DinB from Cyclobacteriaceae: minibinder swap notes

The target is DinB, a putative damage-inducible protein from Cyclobacteriaceae; the sequence used may be one domain of it.

Target sequence: MKTLIELWKEGRTRLTNQLASIKTEDLTKKLGESPNSAGFLIRHIAEVELLFAKNVFGNMGAKVDAQTLKAGKDTGEWTDLESLKSIIEEAGIQLEKAIESQEDWDAVIETKEFGKKTKAESLGRITTHTAYHAGQLAIVLKYGV

Starting design, the first template: GDDDDDDDDDDEELFALFFKMEQKQFMKNFDQDMKVYLERLKKLEGDDGDEEEREDLLMAIVAAILMLLMIRQDMRAQQ

Here is the predicted structure of the unmutated complex.
Amino acid sequence: MKTLIELWKEGRTRLTNQLASIKTEDLTKKLGESPNSAGFLIRHIAEVELLFAKNVFGNMGAKVDAQTLKAGKDTGEWTDLESLKSIIEEAGIQLEKAIESQEDWDAVIETKEFGKKTKAESLGRITTHTAYHAGQLAIVLKYGV
Amino acid sequence: GDDDDDDDDDDEELFALFFKMEQKQFMKNFDQDMKVYLERLKKLEGDDGDEEEREDLLMAIVAAILMLLMIRQDMRAQQ
């Protein structure tokens, strides 16, 4: 139980270690012809973490304002640093609460989209999703324009 | 009352939107990202290339490949 939450927290440091140094002017940066800006990546990570907190782990207090998910692409609109920092922090809080409330990590969740997975496997899915996009974010922040 | 909790209907729609977006957007973005990463790696060829940037790009490539494999697993589960 505690080991799984520590694993998730460690994986999330790939995202959180970058946040303090981000400036508003960074949010429009992209790496070459790669389509996703830093602002989009931050917003998208937060939306998906909130979605998993609510829909996979049962935290009904998590609210999902699905902007990037409904747009299906980077529209260039996610450029308010304080809003992005607020939602990414809220996503971490709500997902942590959801993880802490789990009593049976072997319990199975079934969806049309990924079939049968245990809650432990679903934690791996969201941990990997956040880490992947955090890697994109790091490259964009360091080497993008 | 308890009627405030209407999220069950939206939940299925949002989850489906997530997987649809991940599958469509990721596949398009993967090709673009790989092109960009590989072009930058090529420019860093030689003894004087930035080792930190080379390492960062290699890590991004590995992460992208792992995510590709996870998304393909999700796609098979939808069959």

Everything said here about structure or binding is computed, and nothing has been measured.

1. Round 1 is M67L, on the binder's helix 3. Once M67L is introduced, the binder becomes a much tighter binder, by prediction. In the template, M67 lies against the target's H129 and Y132; L67 keeps only Y132. Elsewhere, the binder's Y37 gains a hydrogen bond and packing with that same Y132, while D33 loses its hydrogen bond to the target's Q136. The new Y37 contacts may account for part of the gain, since L67 itself touches less than M67 did. M67L goes into the template.

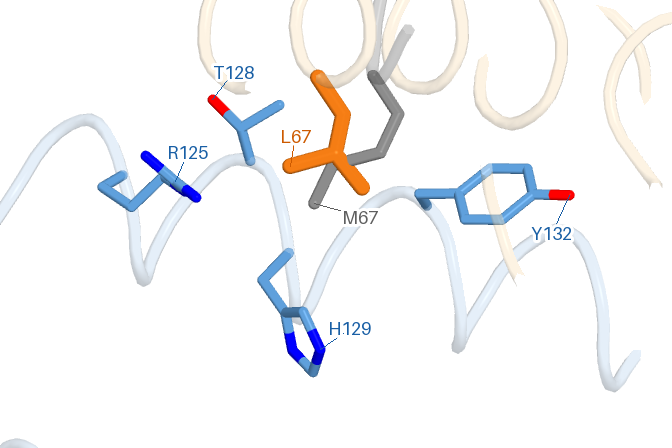
M67L on the binder, with the old side chain in gray, the new one in orange and the target's R125, T128, H129 and Y132 in blue. Throughout, dashed lines are the polar contacts of just the one model drawn; some don't hold up in repeat predictions, and the text doesn't count them.

2. Round 2 is Y37P, on helix 2. Set against the template, Y37P is predicted to be far worse. Y37 hydrogen-bonds to the target's Y132 and rests against Y132 and I139. P37 touches L31 and I139 but loses Y132 altogether, and the binder's Q25 also loses its hydrogen bond to the target's N36. Proline has neither an aromatic ring nor a hydroxyl, which probably explains the lost Y132 contact. The template keeps Y37.

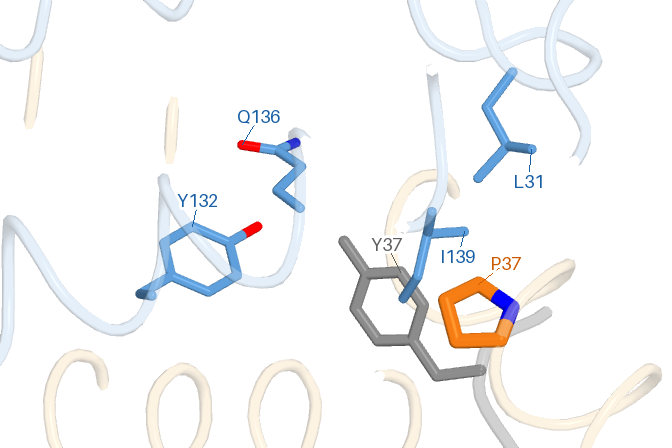
Y37P on the binder, with the target's L31, Y132, Q136 and I139.

3. Round 3 is D11N, near the start of helix 2. Due to D11N, the interaction is predicted to be more or less undisturbed. D11 forms a salt bridge with the target's K54, and its backbone hydrogen-bonds to N55. N11 has no charge to offer K54 and makes only light contact with L51, K54 and N55. The salt bridge seems to add little to the predicted binding here. D11 stays in the template.

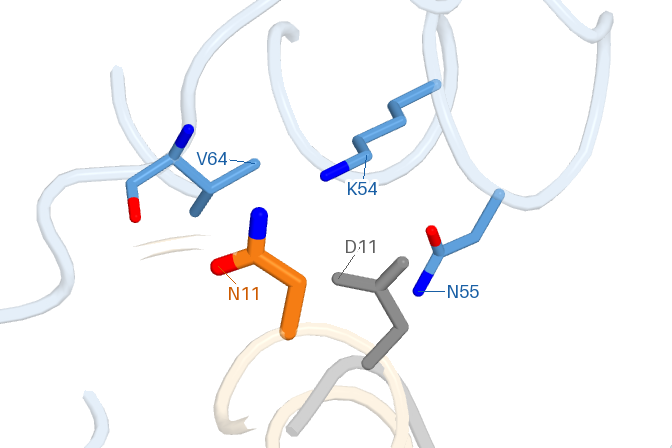
D11N on the binder, with the target's K54, N55 and V64.

4. Round 4 is D56L, on helix 3. Should the binder carry D56L, its affinity for the target is expected to fall sharply. D56 pairs with the charge of the target's R14 and sits against A138. L56 keeps A138 and adds I139, but the salt bridge goes, and so do the binder Y37's contacts with Y132. Leucine is greasy and cannot hydrogen-bond, which may suit this spot beside R14 badly. The template keeps D56.

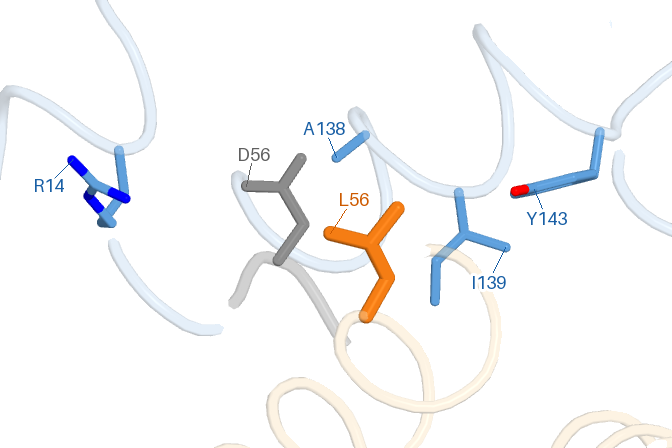
D56L on the binder, with the target's R14, A138, I139 and Y143.

5. Round 5 is E22R, on helix 2. Predicted binding change for E22R: a large decrease. E22 makes a salt bridge with the target's R125, whereas R22 settles into no lasting contact with the target. The swap turns a negative side chain into a positive one near a positive residue, so repulsion is a likely cause. E22 remains in the template.

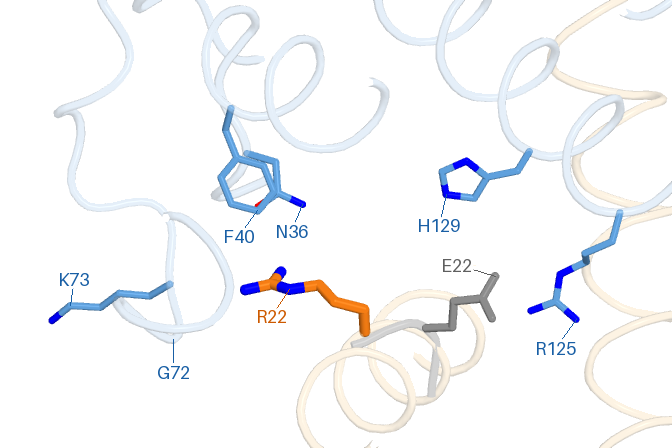
E22R on the binder, with the target's N36, F40, G72, K73, R125 and H129.

6. Round 6 is E53D, on helix 3. The E53D variant shows about the same binding in the prediction. E53 has a salt bridge with the target's K142 and a hydrogen bond to Y143. The shorter D53 keeps the salt bridge but no longer reaches Y143. Holding on to the negative charge may be what matters more. The template is unchanged, with E53.

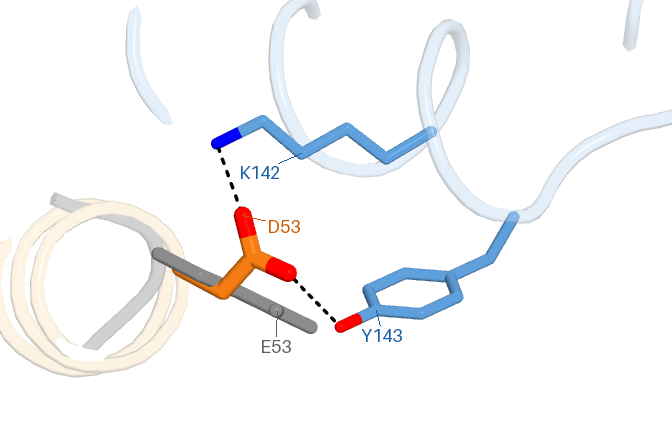
E53D on the binder, with the target's K142 and Y143.

7. Round 7 is D74E, towards the end of helix 3. Once D74E is introduced, the binder becomes neither a clearly tighter nor a clearly weaker binder in the model. D74 forms salt bridges with the target's K117 and R125 and also touches F114. E74 does all of this too, with slightly more contact along K117 and R125. The charge is the same, which fits the flat result. D74 stays.

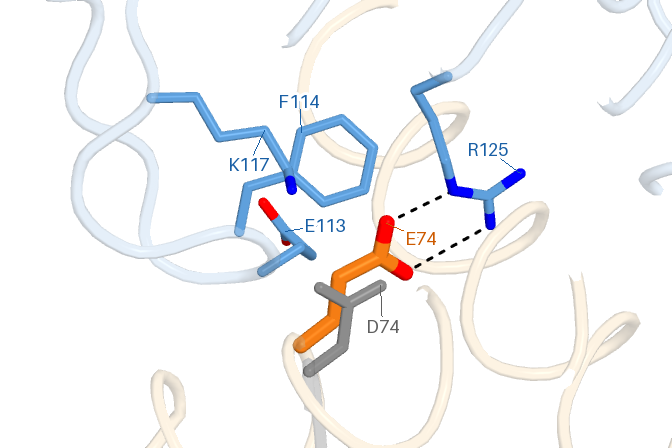
D74E on the binder, with the target's E113, F114, K117 and R125.

8. Round 8 is D56N, back at the helix 3 position next to the target's R14. Set against the template, D56N is predicted to be better. D56 has its salt bridge with R14 and its contact with A138; N56 keeps only A138. The binder's E53 also drops its salt bridge with K142. On paper this is a loss, so the contacts do not explain the gain. What can be said is that asparagine removes the charge yet stays polar. D56N joins M67L in the template.

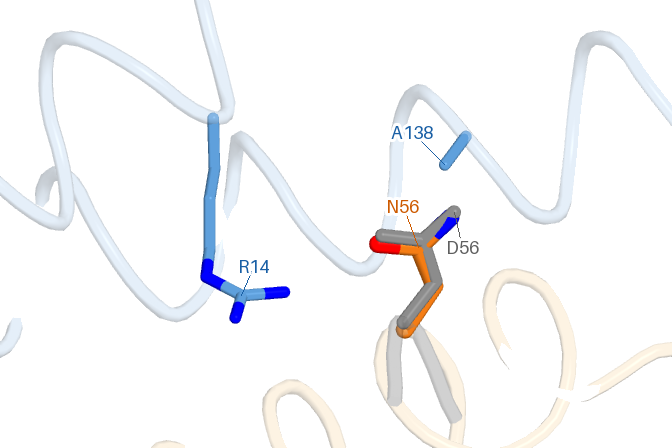
D56N on the binder, with the target's R14 and A138.

9. Round 9 is Y37F, on helix 2. Due to Y37F, the interaction is predicted to be undermined. Y37 touches the target's L31, Y132 and I139 and hydrogen-bonds to Y132. F37 still lies against Y132 and I139 and adds G135 and Q136, but it loses L31 and the hydrogen bond. Phenylalanine is tyrosine without the hydroxyl, so the missing hydrogen bond is the likeliest reason. Y37 stays in the template.

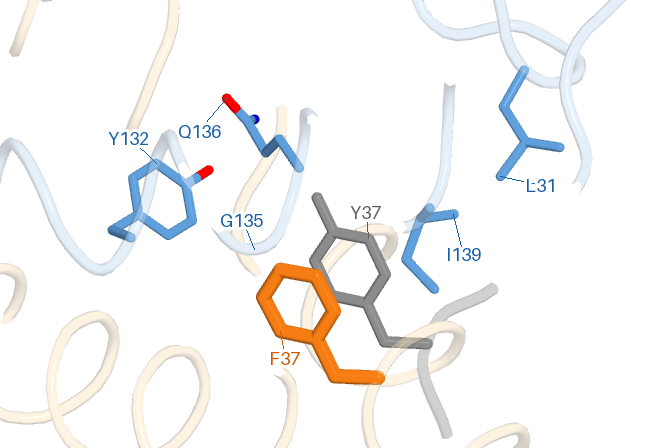
Y37F on the binder, with the target's L31, Y132, G135, Q136 and I139.

10. Round 10 is A63M, on helix 3. Should the binder carry A63M, its affinity for the target is expected to hold roughly steady. A63 touches the target's A131 and Y132, and the larger M63 reaches T128 as well. Meanwhile the binder's M59 loses A131 and A60 loses Y132. The added bulk may simply trade one set of contacts for another. The template keeps A63.

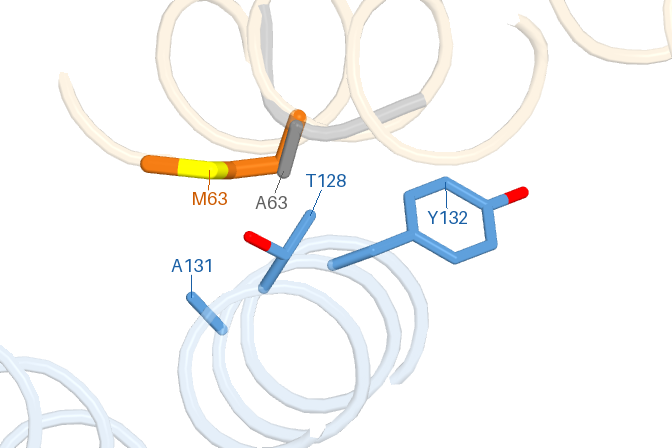
A63M on the binder, with the target's T128, A131 and Y132.

11. Round 11 is M59L, also on helix 3. Predicted binding change for M59L: none to speak of. M59 lies against the target's R14, A131 and A134; L59 keeps the first two and exchanges A134 for G135. Both side chains are greasy and of similar size, which fits the result. M59 stays.

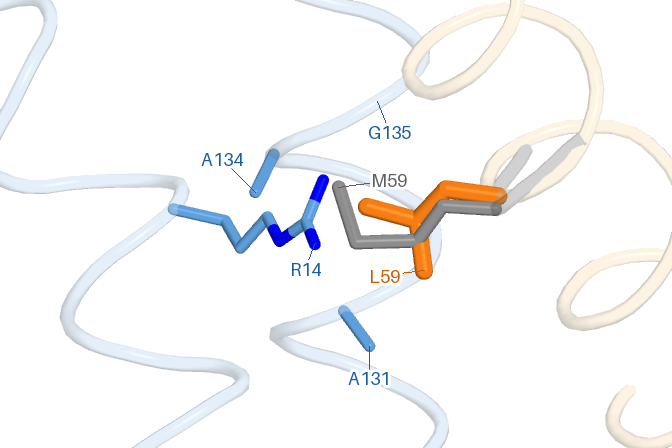
M59L on the binder, with the target's R14, A131, A134 and G135.

12. Round 12 is D74I, at the position that bridges to the target's K117 and R125. The D74I variant shows much poorer predicted binding. D74 makes both salt bridges and touches F114, while I74 is left with F114 alone. An uncharged, greasy side chain cannot answer two positive residues, and this probably drives the loss. The template keeps D74.

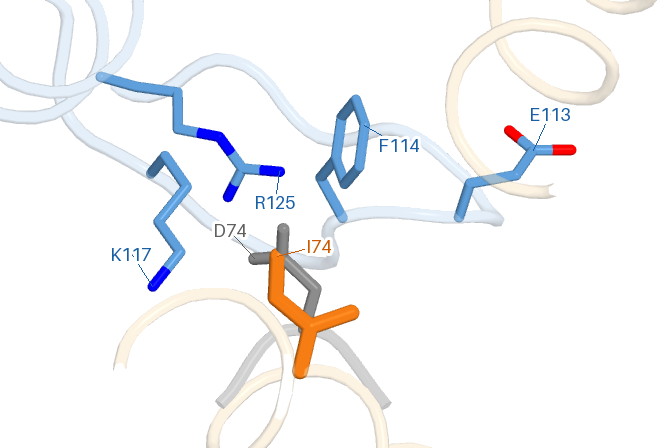
D74I on the binder, with the target's E113, F114, K117 and R125.

13. Round 13 is A60G, on helix 3. Once A60G is introduced, the binder becomes a weaker binder in the model. A60 sits against the target's Y132 and G135, but G60 only grazes G135. Y37 gains a hydrogen bond to the backbone of G135, which evidently does not compensate. Losing alanine's methyl group, and with it the Y132 contact, is a plausible cause. A60 stays.

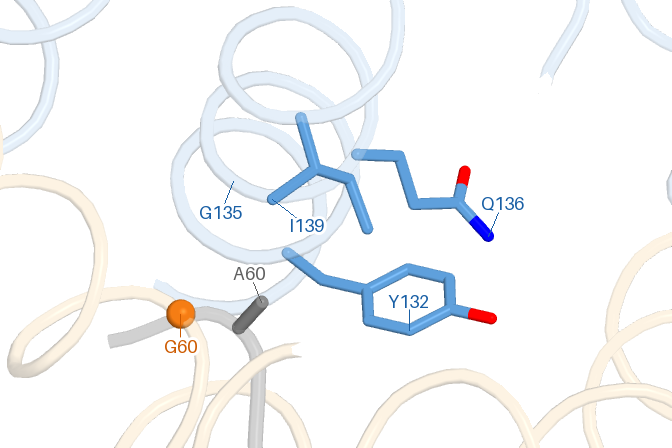
A60G on the binder, with the target's Y132, G135, Q136 and I139.

14. Round 14 is Q25I, on helix 2. Set against the template, Q25I is predicted to be far worse. Q25 hydrogen-bonds to the target's N36, and I25 has only faint contact with N36 and G72. Isoleucine's side chain cannot hydrogen-bond, so a polar neighbor probably loses its partner. The template keeps Q25.

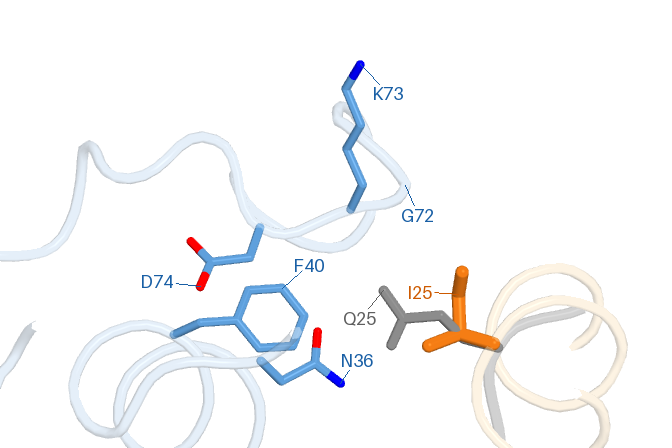
Q25I on the binder, with the target's N36, F40, G72, K73 and D74.

15. Round 15 is E22K, on helix 2. Due to E22K, the interaction is predicted to be badly undermined. In this template E22 makes only light contact with the target's R125 and H129, and K22 holds on to nothing. Lysine, like the arginine of E22R, brings a positive charge near R125, so repulsion is again the likely reason. E22 stays.

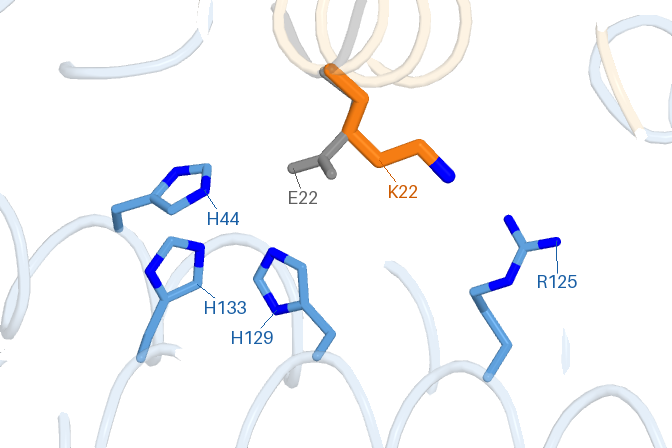
E22K on the binder, with the target's H44, R125, H129 and H133.

16. Round 16 is L14E, on helix 2. Should the binder carry L14E, its affinity for the target is expected to stay about level. L14 rests against the target's V64, A66 and K70. E14 gives up V64 but gains a salt bridge with K70 and a hydrogen bond to the backbone of A66, though it also sits near the like-charged D65. These gains and losses may cancel. The template keeps L14.

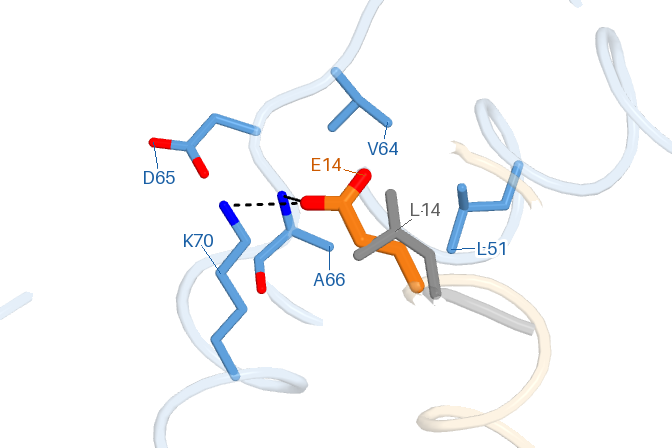
L14E on the binder, with the target's L51, V64, D65, A66 and K70.

17. Round 17 is R40A, towards the end of helix 2. Predicted binding change for R40A: a large decrease. R40 and A40 both touch the target's Y143, so the direct contacts do not explain the drop. Some contacts disappear farther away, including the binder N29's with P35. Alanine lacks arginine's length and charge, but how that matters is unclear. R40 stays.

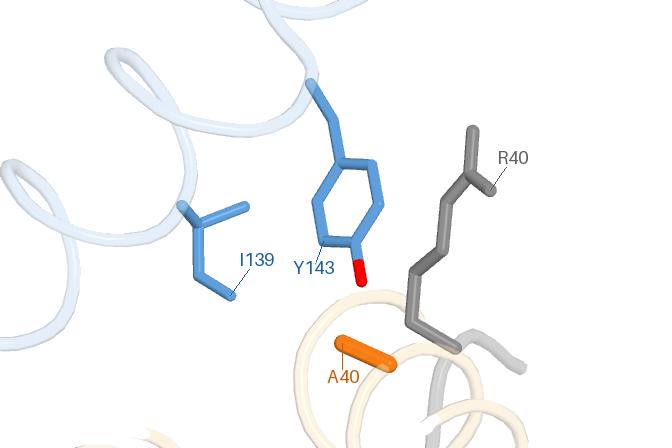
R40A on the binder, with the target's I139 and Y143.

18. Round 18 is D11H, at the position facing the target's K54. The D11H variant shows nearly unchanged predicted binding. D11 has its salt bridge with K54 and touches N55; H11 keeps only N55. As with D11N, losing the salt bridge seems to cost little. D11 stays in the template.

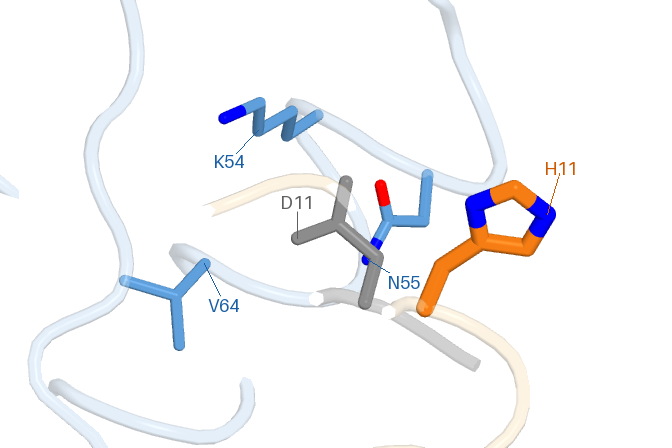
D11H on the binder, with the target's K54, N55 and V64.

The best design overall is the starting design with M67L + D56N, predicted to bind far better than the start: GDDDDDDDDDDEELFALFFKMEQKQFMKNFDQDMKVYLERLKKLEGDDGDEEERENLLMAIVAAILLLLMIRQDMRAQQ

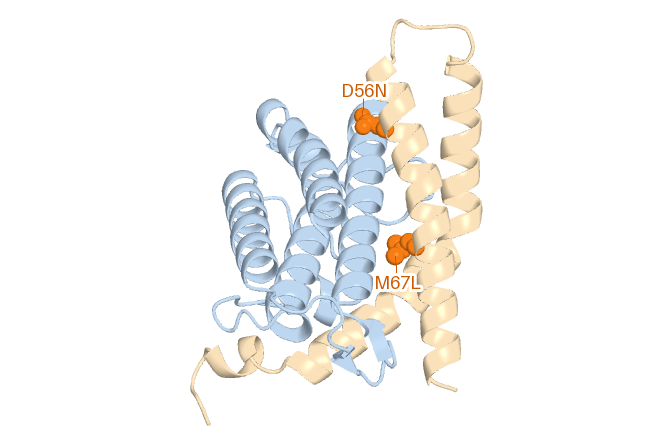
The whole final complex, with the target in pale blue, the binder in pale orange and the side chains that differ from the start as orange spheres.

What this target wants from a binder

The predictions favor a binder that answers the target's positive residues with negative charge. Position 22, near R125, should stay glutamate, as both arginine and lysine are predicted to cost a great deal. Position 74, facing K117 and R125, accepts aspartate or glutamate but not isoleucine. Position 53, by K142, takes either acid. Charge is not always needed, though: position 11 tolerates asparagine and histidine despite losing K54.

Position 56, beside R14, favors a polar side chain without charge. Asparagine is predicted to beat aspartate, and leucine is much worse than aspartate.

Around the target's Y132, position 37 wants tyrosine, with both its ring and its hydroxyl; phenylalanine is weaker and proline far weaker. Leucine is favored over methionine at 67, and alanine over glycine at 60. Positions 59 and 63 are more forgiving of a change in greasy side chain.

Glutamine at 25, opposite N36, and arginine at 40, near Y143, both look important, although each rests on a single swap and the arginine's role is unexplained. Position 14 accepts leucine or glutamate. In the final model, the binder's F15 and F18 fill a greasy patch around the target's L51, F52 and F114; neither has been varied, so their importance is only presumed.

The things to avoid are positive charge near R125, greasy side chains where the target offers charge or a hydrogen bond, and trimming at positions 40 and 60.